Target, a STAS/SEC14 domain-containing protein from Pontibacter: MTISSTPAADLVYLPDTEVLMLRWKEKPDTTSFKKEYMMAFQFVAKYPHIRYYCTDLTKSGAFERDQELWLTTYFYDTVNKLLHADVFAAVVFSEKHFNAIVHNYMLQAANAKHNFIHFNYFTLLPEALHWLRSIKKDQDMIIS

Starting design, a 64-residue minibinder: MPKPFRPKLTPEDVKLLRKAMRLIQRKFRNGDISPRTSPRLTQRLFRGVFNSEELKAILEFLEQ

Computed backbone of the complex, before any changes:
Amino acid sequence: MTISSTPAADLVYLPDTEVLMLRWKEKPDTTSFKKEYMMAFQFVAKYPHIRYYCTDLTKSGAFERDQELWLTTYFYDTVNKLLHADVFAAVVFSEKHFNAIVHNYMLQAANAKHNFIHFNYFTLLPEALHWLRSIKKDQDMIIS
Amino acid sequence: MPKPFRPKLTPEDVKLLRKAMRLIQRKFRNGDISPRTSPRLTQRLFRGVFNSEELKAILEFLEQ
């Protein structure tokens, strides 16, 4: 199910695995960045059971500092207030962007402010989706 | 909470981080760690840049 498709990104819901996927097609400007994340938030507000998320950065590379700051100081707190539950987020990135991606996430991990989001990192989309399926299987066993 | 700082990653640091991330994924694929443990180790790996003893401990575990 395609929720949004622009030159900058695709926002897609995968109902079989209950994964909300944001795939960047290019390095985003800040207006496009905020728009896609707020559209994802609006979708989750309608379907607040969604716990599994995937962001594909293979074509964008690492986000800019102001974009990361907006996520950590505004967006994640806004999501936390909505959901009141743990979520699982796979980040997929190209090996060629490794240094910049790791540097951004090292700084994020050092701050450790958003413990409800369990981030994991992959260089292959199938591996990210396999991990999310495995988490979902564990969650279904625990809850049921 | 300590103030965040941005250490410079040496080429050797980058090699170790790449190796560690591959080992975490391999342990997950092999069923040696649970799907919940995988992101915890990855987060500890990223934090380990700030603490070389923690990084060594993570690598030692991953190489078992």

The site combines helices and strands of the target. One helical stretch presents F98, N99, V102, H103, Y105 and M106, another presents E127, H130, W131, S134 and I135, and the strands contribute F93 and H118 through F122. The binder's first helix runs from F98 toward W131, while its second crosses N120 and Y121 toward M106. Below, residues numbered 50 or lower are the binder's, and higher numbers are the target's.

All structures, and every verdict on whether a swap helps, hurts or preserves binding, come from computation rather than measurement. Each variant is built on the working design, the best so far.

## Variant 1: S38T

Under S38T, the interface with the target is predicted to become weaker. S38, in the second helix, hydrogen bonds to the target's N120. Threonine also has a hydroxyl, yet it loses that bond and only grazes N120 and W131. Its extra methyl group may keep the hydroxyl from lining up. Serine stays.

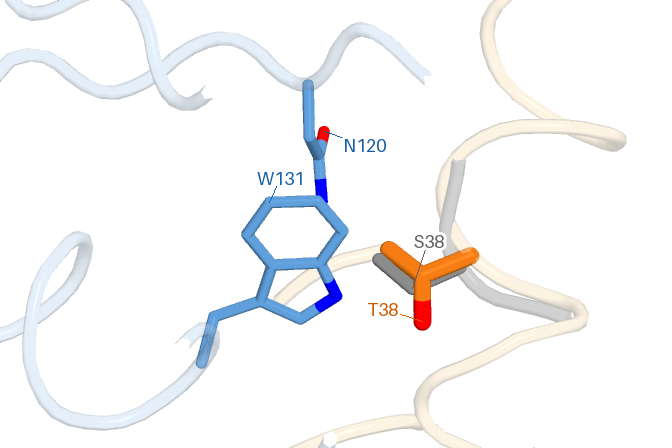
S38T beside target N120 and W131, with the old side chain gray, the new one orange and target residues blue. In every panel, a dashed line is a polar contact in that particular model; only those that persist from model to model count as bonds in the text.

## Variant 2: Q25H/P35M/P39W/F46M

The binder is changed by Q25H/P35M/P39W/F46M, and what follows is a large predicted impairment. W39 reaches further, to the target's F88, H118 and F119, and H25 trades contact with E127 for a hydrogen bond to the Y121 backbone. But M35 lacks the backbone hydrogen bond to W131, and M46 lets go of M106. No single swap can be blamed, and all are dropped.

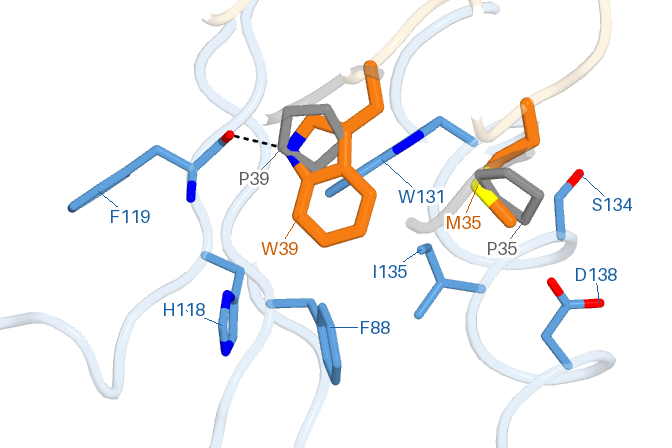
P39W and P35M near target F88, H118, W131 and I135.

## Variant 3: P4V

Compared with the working design, P4V is predicted to bind about equally well. Position 4 lies in the binder's opening loop, where neither proline nor valine makes lasting contact with the target. That probably explains the indifference, and proline remains.

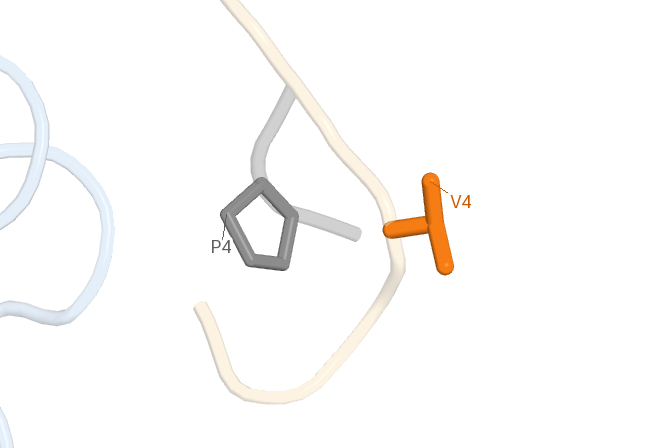
P4V, with the old binder laid onto the new pose and no target residue close enough to draw.

## Variant 4: P4N/P35A/R36E/F46I

Introduced into the working design, P4N/P35A/R36E/F46I produces a predicted loss in binding. N4 stays clear of the target, and A35 keeps proline's contacts. R36E gives up a hydrogen bond to the target's Q139 and places a negative charge near D138. I46 leaves V102, Y105 and Y121, touching M106 and L107 instead. Either of these last swaps could be costly, and the set is discarded.

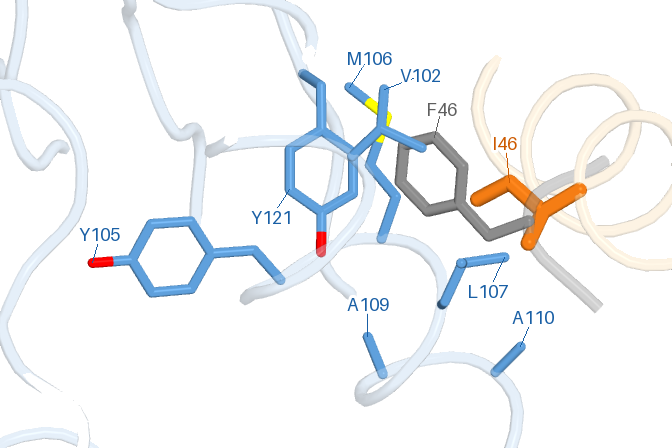
F46I among target V102, Y105, M106, L107 and Y121.

## Variant 5: V14N

The computed binding call for V14N is essentially no change. V14, in the first helix, rests against the target's F98 and N99, whereas polar asparagine only brushes N99. The binder shifts, losing the salt bridge from R18 to E95 while Q43 gains contacts with Y105 and the F119 backbone. These changes may cancel, and valine is retained.

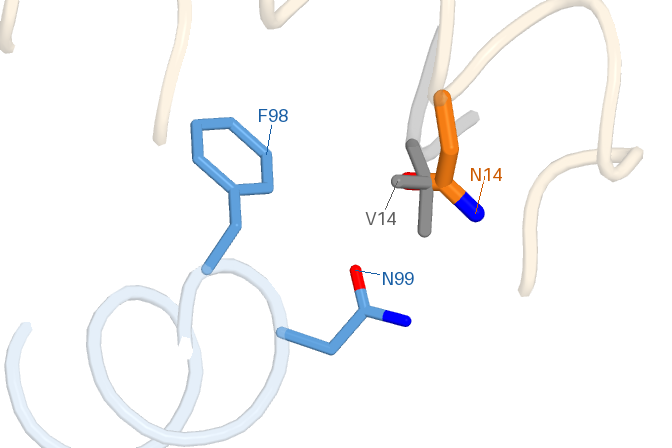
V14N beside target F98 and N99.

## Variant 6: F46Y

With F46Y, the modelled interface becomes weaker. F46, in the second helix, sits among the target's V102, Y105, M106 and Y121. Tyrosine keeps only M106 from that group and picks up A109. The largely nonpolar pocket seems to have no place for the added hydroxyl, so phenylalanine stays.

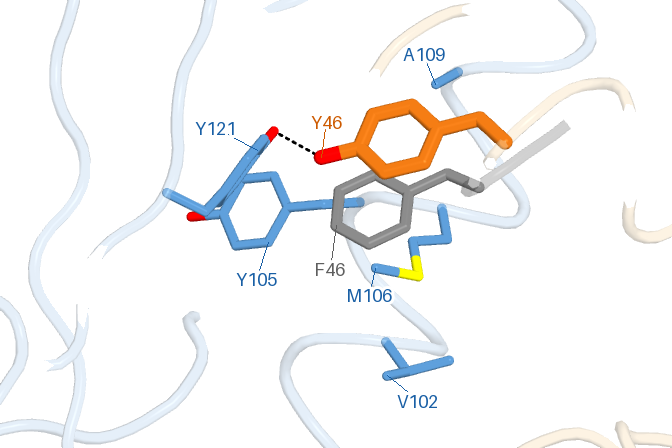
F46Y with target V102, Y105, M106, A109 and Y121.

## Variant 7: V14Y

Changing the binder by V14Y has no net predicted effect. Tyrosine keeps the target's F98 and N99 and extends to V102, while the binder's R18 gains a hydrogen bond to N99. Other contacts fade, including M21 with Y121. There is evidently room for a ring here, but this one is not adopted.

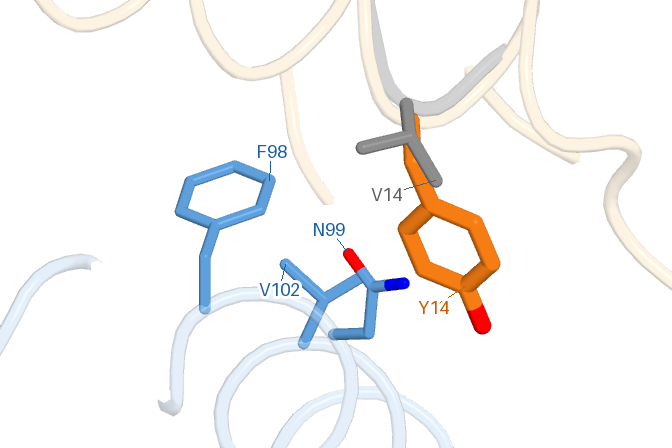
V14Y against target F98, N99 and V102.

## Variant 8: P35D

Set against the working design, P35D is predicted to bind better. At the start of the second helix, P35 lies against the target's S134 and I135 and makes a backbone hydrogen bond to W131. Aspartate preserves all this and adds a hydrogen bond to S134, which plausibly outweighs the like charge of nearby D138. The binder's R36 also gains contact with F88. P35D enters the working design.

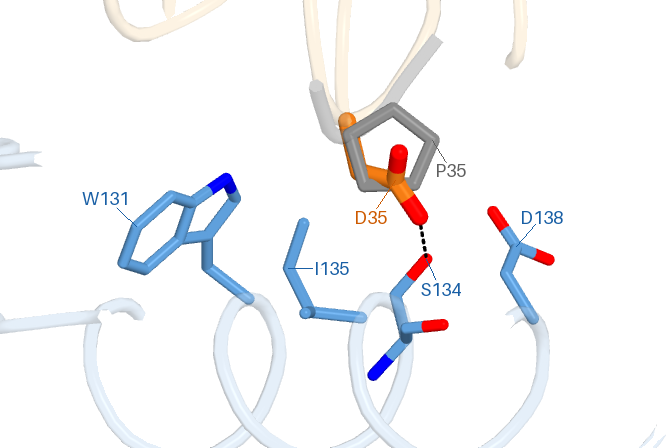
P35D with target W131, S134, I135 and D138.

## Variant 9: Q25K

In the new working design, Q25K produces a large loss in predicted binding. Q25, in the first helix, lies against the target's F122 and E127. Lysine might seem a natural partner for that glutamate, but it hardly reaches E127 and leaves F122. The binder shifts, and Q43 and R47 lose Y105. A nearby opposite charge does not guarantee a salt bridge, and glutamine is kept.

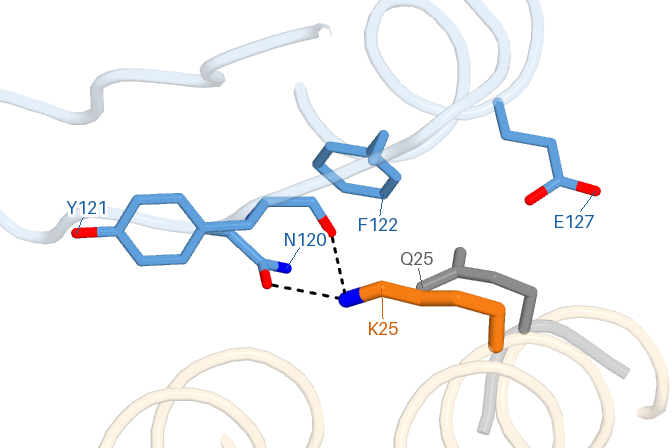
Q25K near target N120, Y121, F122 and E127.

## Variant 10: S38N

The computed call for S38N is a large loss. Asparagine could in principle replace serine's hydrogen bond to the target's N120, but the binder no longer has a reliably modelled position, so its contacts cannot be read. Together with S38T, this suggests a snug site suited to serine's small size. S38 stays.

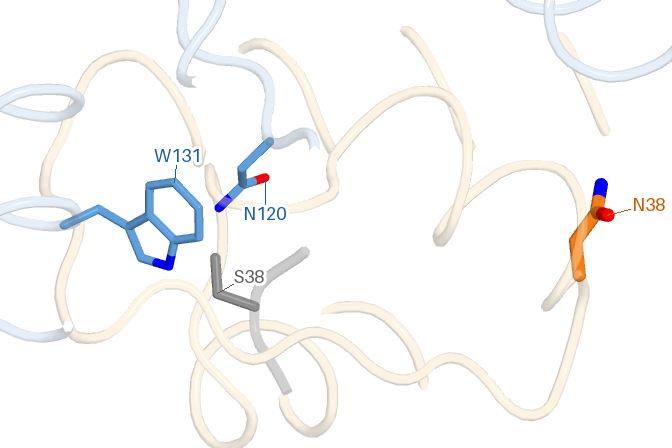
S38N by target N120 and W131, with the variant laid onto the earlier design's pose.

## Variant 11: Q43V

Under Q43V, the interface is expected to weaken. From the second helix, Q43 lies against the target's Y105 and hydrogen bonds to the F119 backbone. Valine, short and nonpolar, touches only Y121, and the binder's R47 loses its hydrogen bond to Y105. Glutamine's reach and amide tip both appear useful, and it remains.

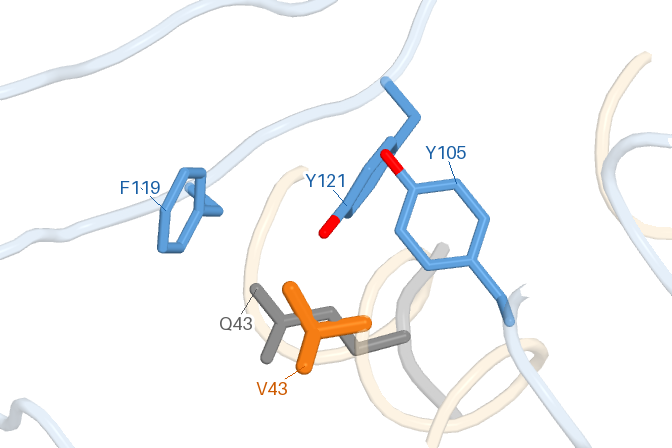
Q43V with target Y105, F119 and Y121.

## Variant 12: R6F/R18L/F28M/Q43D

The binder takes on R6F/R18L/F28M/Q43D, and severe impairment is predicted. R6 only skims the target's H103, but R18 rests on E95 and F98, and F28 covers H130, W131 and S134. The swaps remove a positive charge near E95, a ring beside W131 and the amide that bonds to F119. With no dependable placement for the variant, the cause is unresolved, and none is kept.

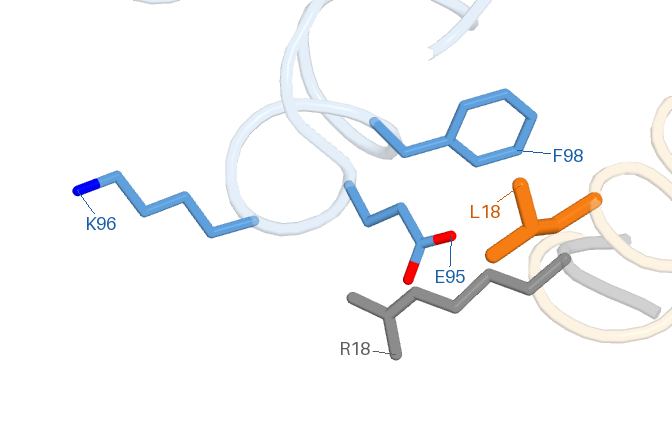
R18L near target E95, K96 and F98.

## Variant 13: M1G/L17A/M21F/P39M

Weighed against the working design, M1G/L17A/M21F/P39M has better predicted binding. Position 1 remains away from the target, and the smaller A17 still touches F98. In the first helix, F21 keeps methionine's contacts with the target's F93, F98 and F122 and adds Y121 and T123. M39 adds H118 to N120 and W131, while the binder's Q25 and T42 gain hydrogen bonds to the Y121 backbone and N120, respectively.

A ring among aromatic neighbors is chemically sensible, and alanine may make room for it, but no swap is tested alone. All four are carried forward.

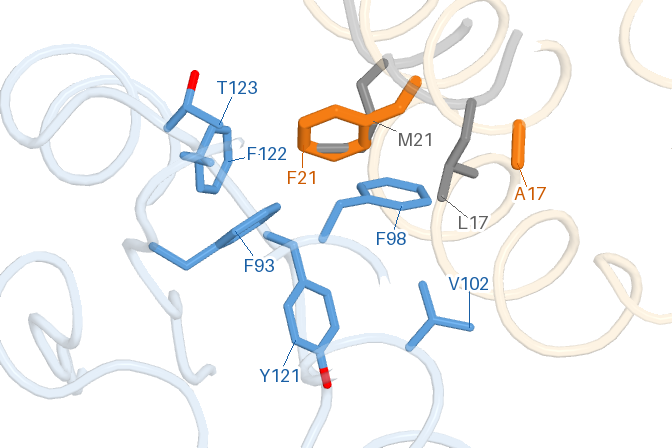
M21F and L17A near target F93, F98, Y121, F122 and T123.

## Variant 14: F21M/F28Q/M39L/R47V

Once introduced, F21M/F28Q/M39L/R47V produces a steep drop in predicted binding. It removes the binder's rings facing F98 and W131, puts a branched side chain by H118 and shortens the residue lying on Y105. Lost packing is a plausible cause, but the complex is too uncertain to show it. The working design stands.

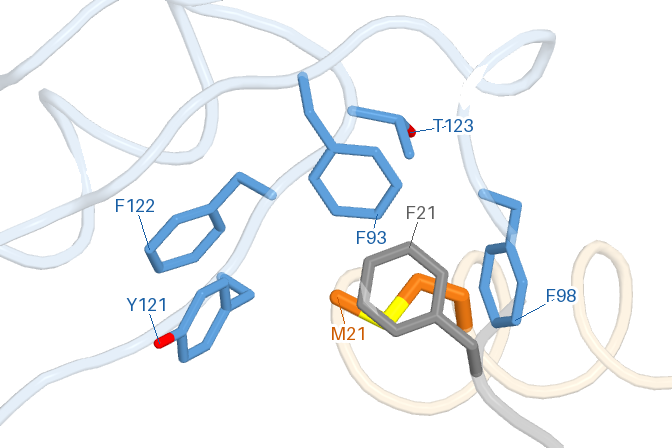
F21M among target F93, F98, Y121, F122 and T123.

## Variant 15: R18N/T42R/Q43N/F46Y

For R18N/T42R/Q43N/F46Y, the computed call is a large loss. Beforehand, R18 forms a salt bridge with the target's E95, T42 and Q43 hydrogen bond to N120 and the F119 backbone, and F46 nestles among F98, V102, Y105 and Y121. The swaps alter charge, reach and bulk together, and no trustworthy pose emerges to separate their effects. All are rejected.

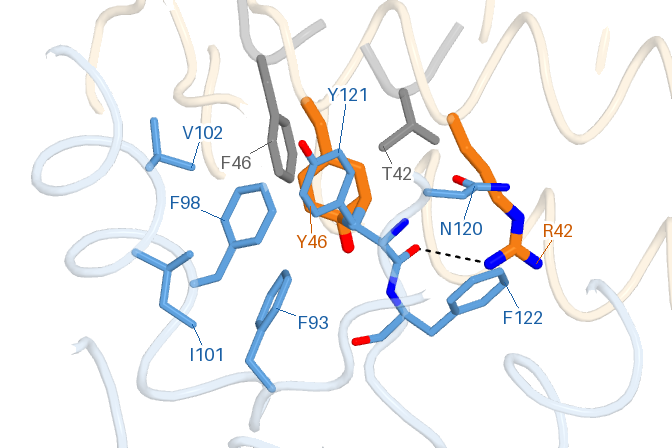
F46Y and T42R near target F98, V102, N120 and Y121.

## Variant 16: V14L/Q25N/T42R/F46Y

With V14L/Q25N/T42R/F46Y, the interface is predicted to become much weaker. V14L enlarges the side chain at the target's N99, and Q25N shortens the one bonding to the Y121 backbone. Again the binder cannot be placed with confidence. T42R and F46Y recur from the previous variant, making both suspects, though only F46Y has been tried alone. Nothing is carried forward.

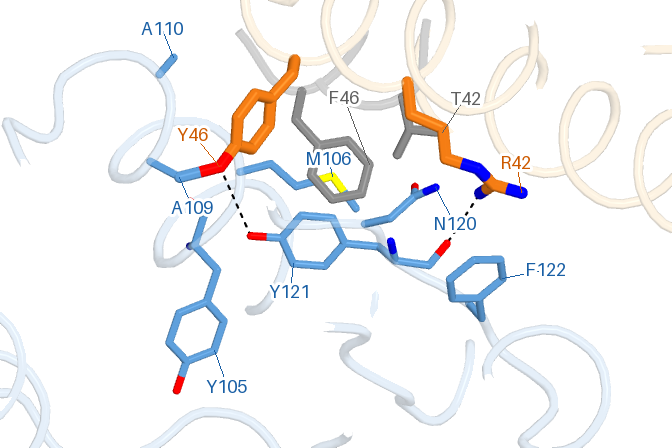
F46Y and T42R near target Y105, M106, N120 and Y121.

## Variant 17: V14W

The binder is changed by V14W, and the predicted result is enhancement. By now valine touches only the target's N99. Tryptophan spreads across F98, N99, V102 and H103, and the binder's R18 gains a hydrogen bond to N99. Its broad ring may cover this helical face more fully than tyrosine did, although tyrosine was tried in an earlier design. V14W is kept.

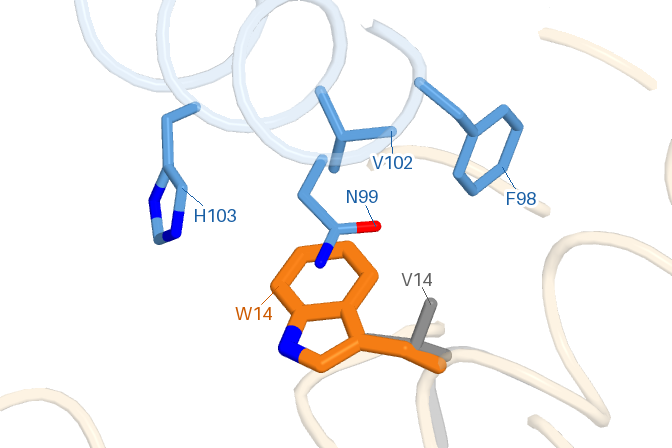
V14W against target F98, N99, V102 and H103.

## What the target wants

The best design overall carries M1G/V14W/L17A/M21F/P35D/P39M. It has a confidently modelled interface and is predicted to bind far better than the start.

Final design: GPKPFRPKLTPEDWKLARKAFRLIQRKFRNGDISDRTSMRLTQRLFRGVFNSEELKAILEFLEQ

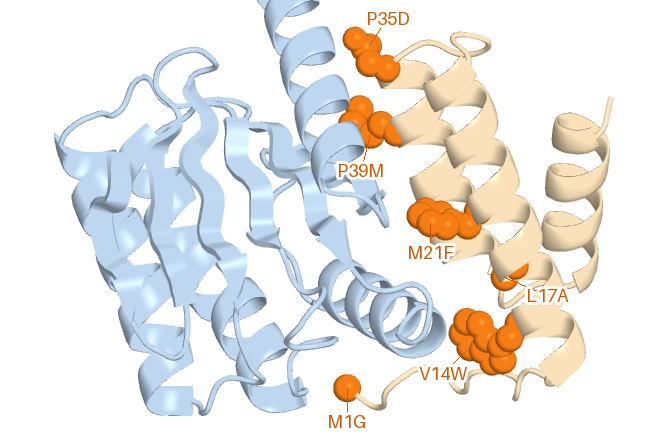
The final complex, with the target pale blue, the binder pale orange and side chains that differ from the start as orange spheres.

The predictions favor aromatic side chains around the target's F98, V102 and Y121: tryptophan at binder position 14 and phenylalanine at 46. F21 joins this cluster, though its support, like that for A17 and M39, comes from a combined change. F28 covers H130 and W131.

Along the second helix, they favor polar groups of the right length: aspartate at 35 for the target's S134, serine at 38 for N120 and glutamine at 43 for the F119 backbone. T42 also bonds to N120, and the binder's R22 and R29 form salt bridges with E95 and E127.

They disfavor threonine or asparagine at 38, lysine in place of glutamine at 25, valine at 43 and tyrosine at 46. Arginine at 42 and glutamate at 36 are doubtful, having appeared only in combinations that fared worse.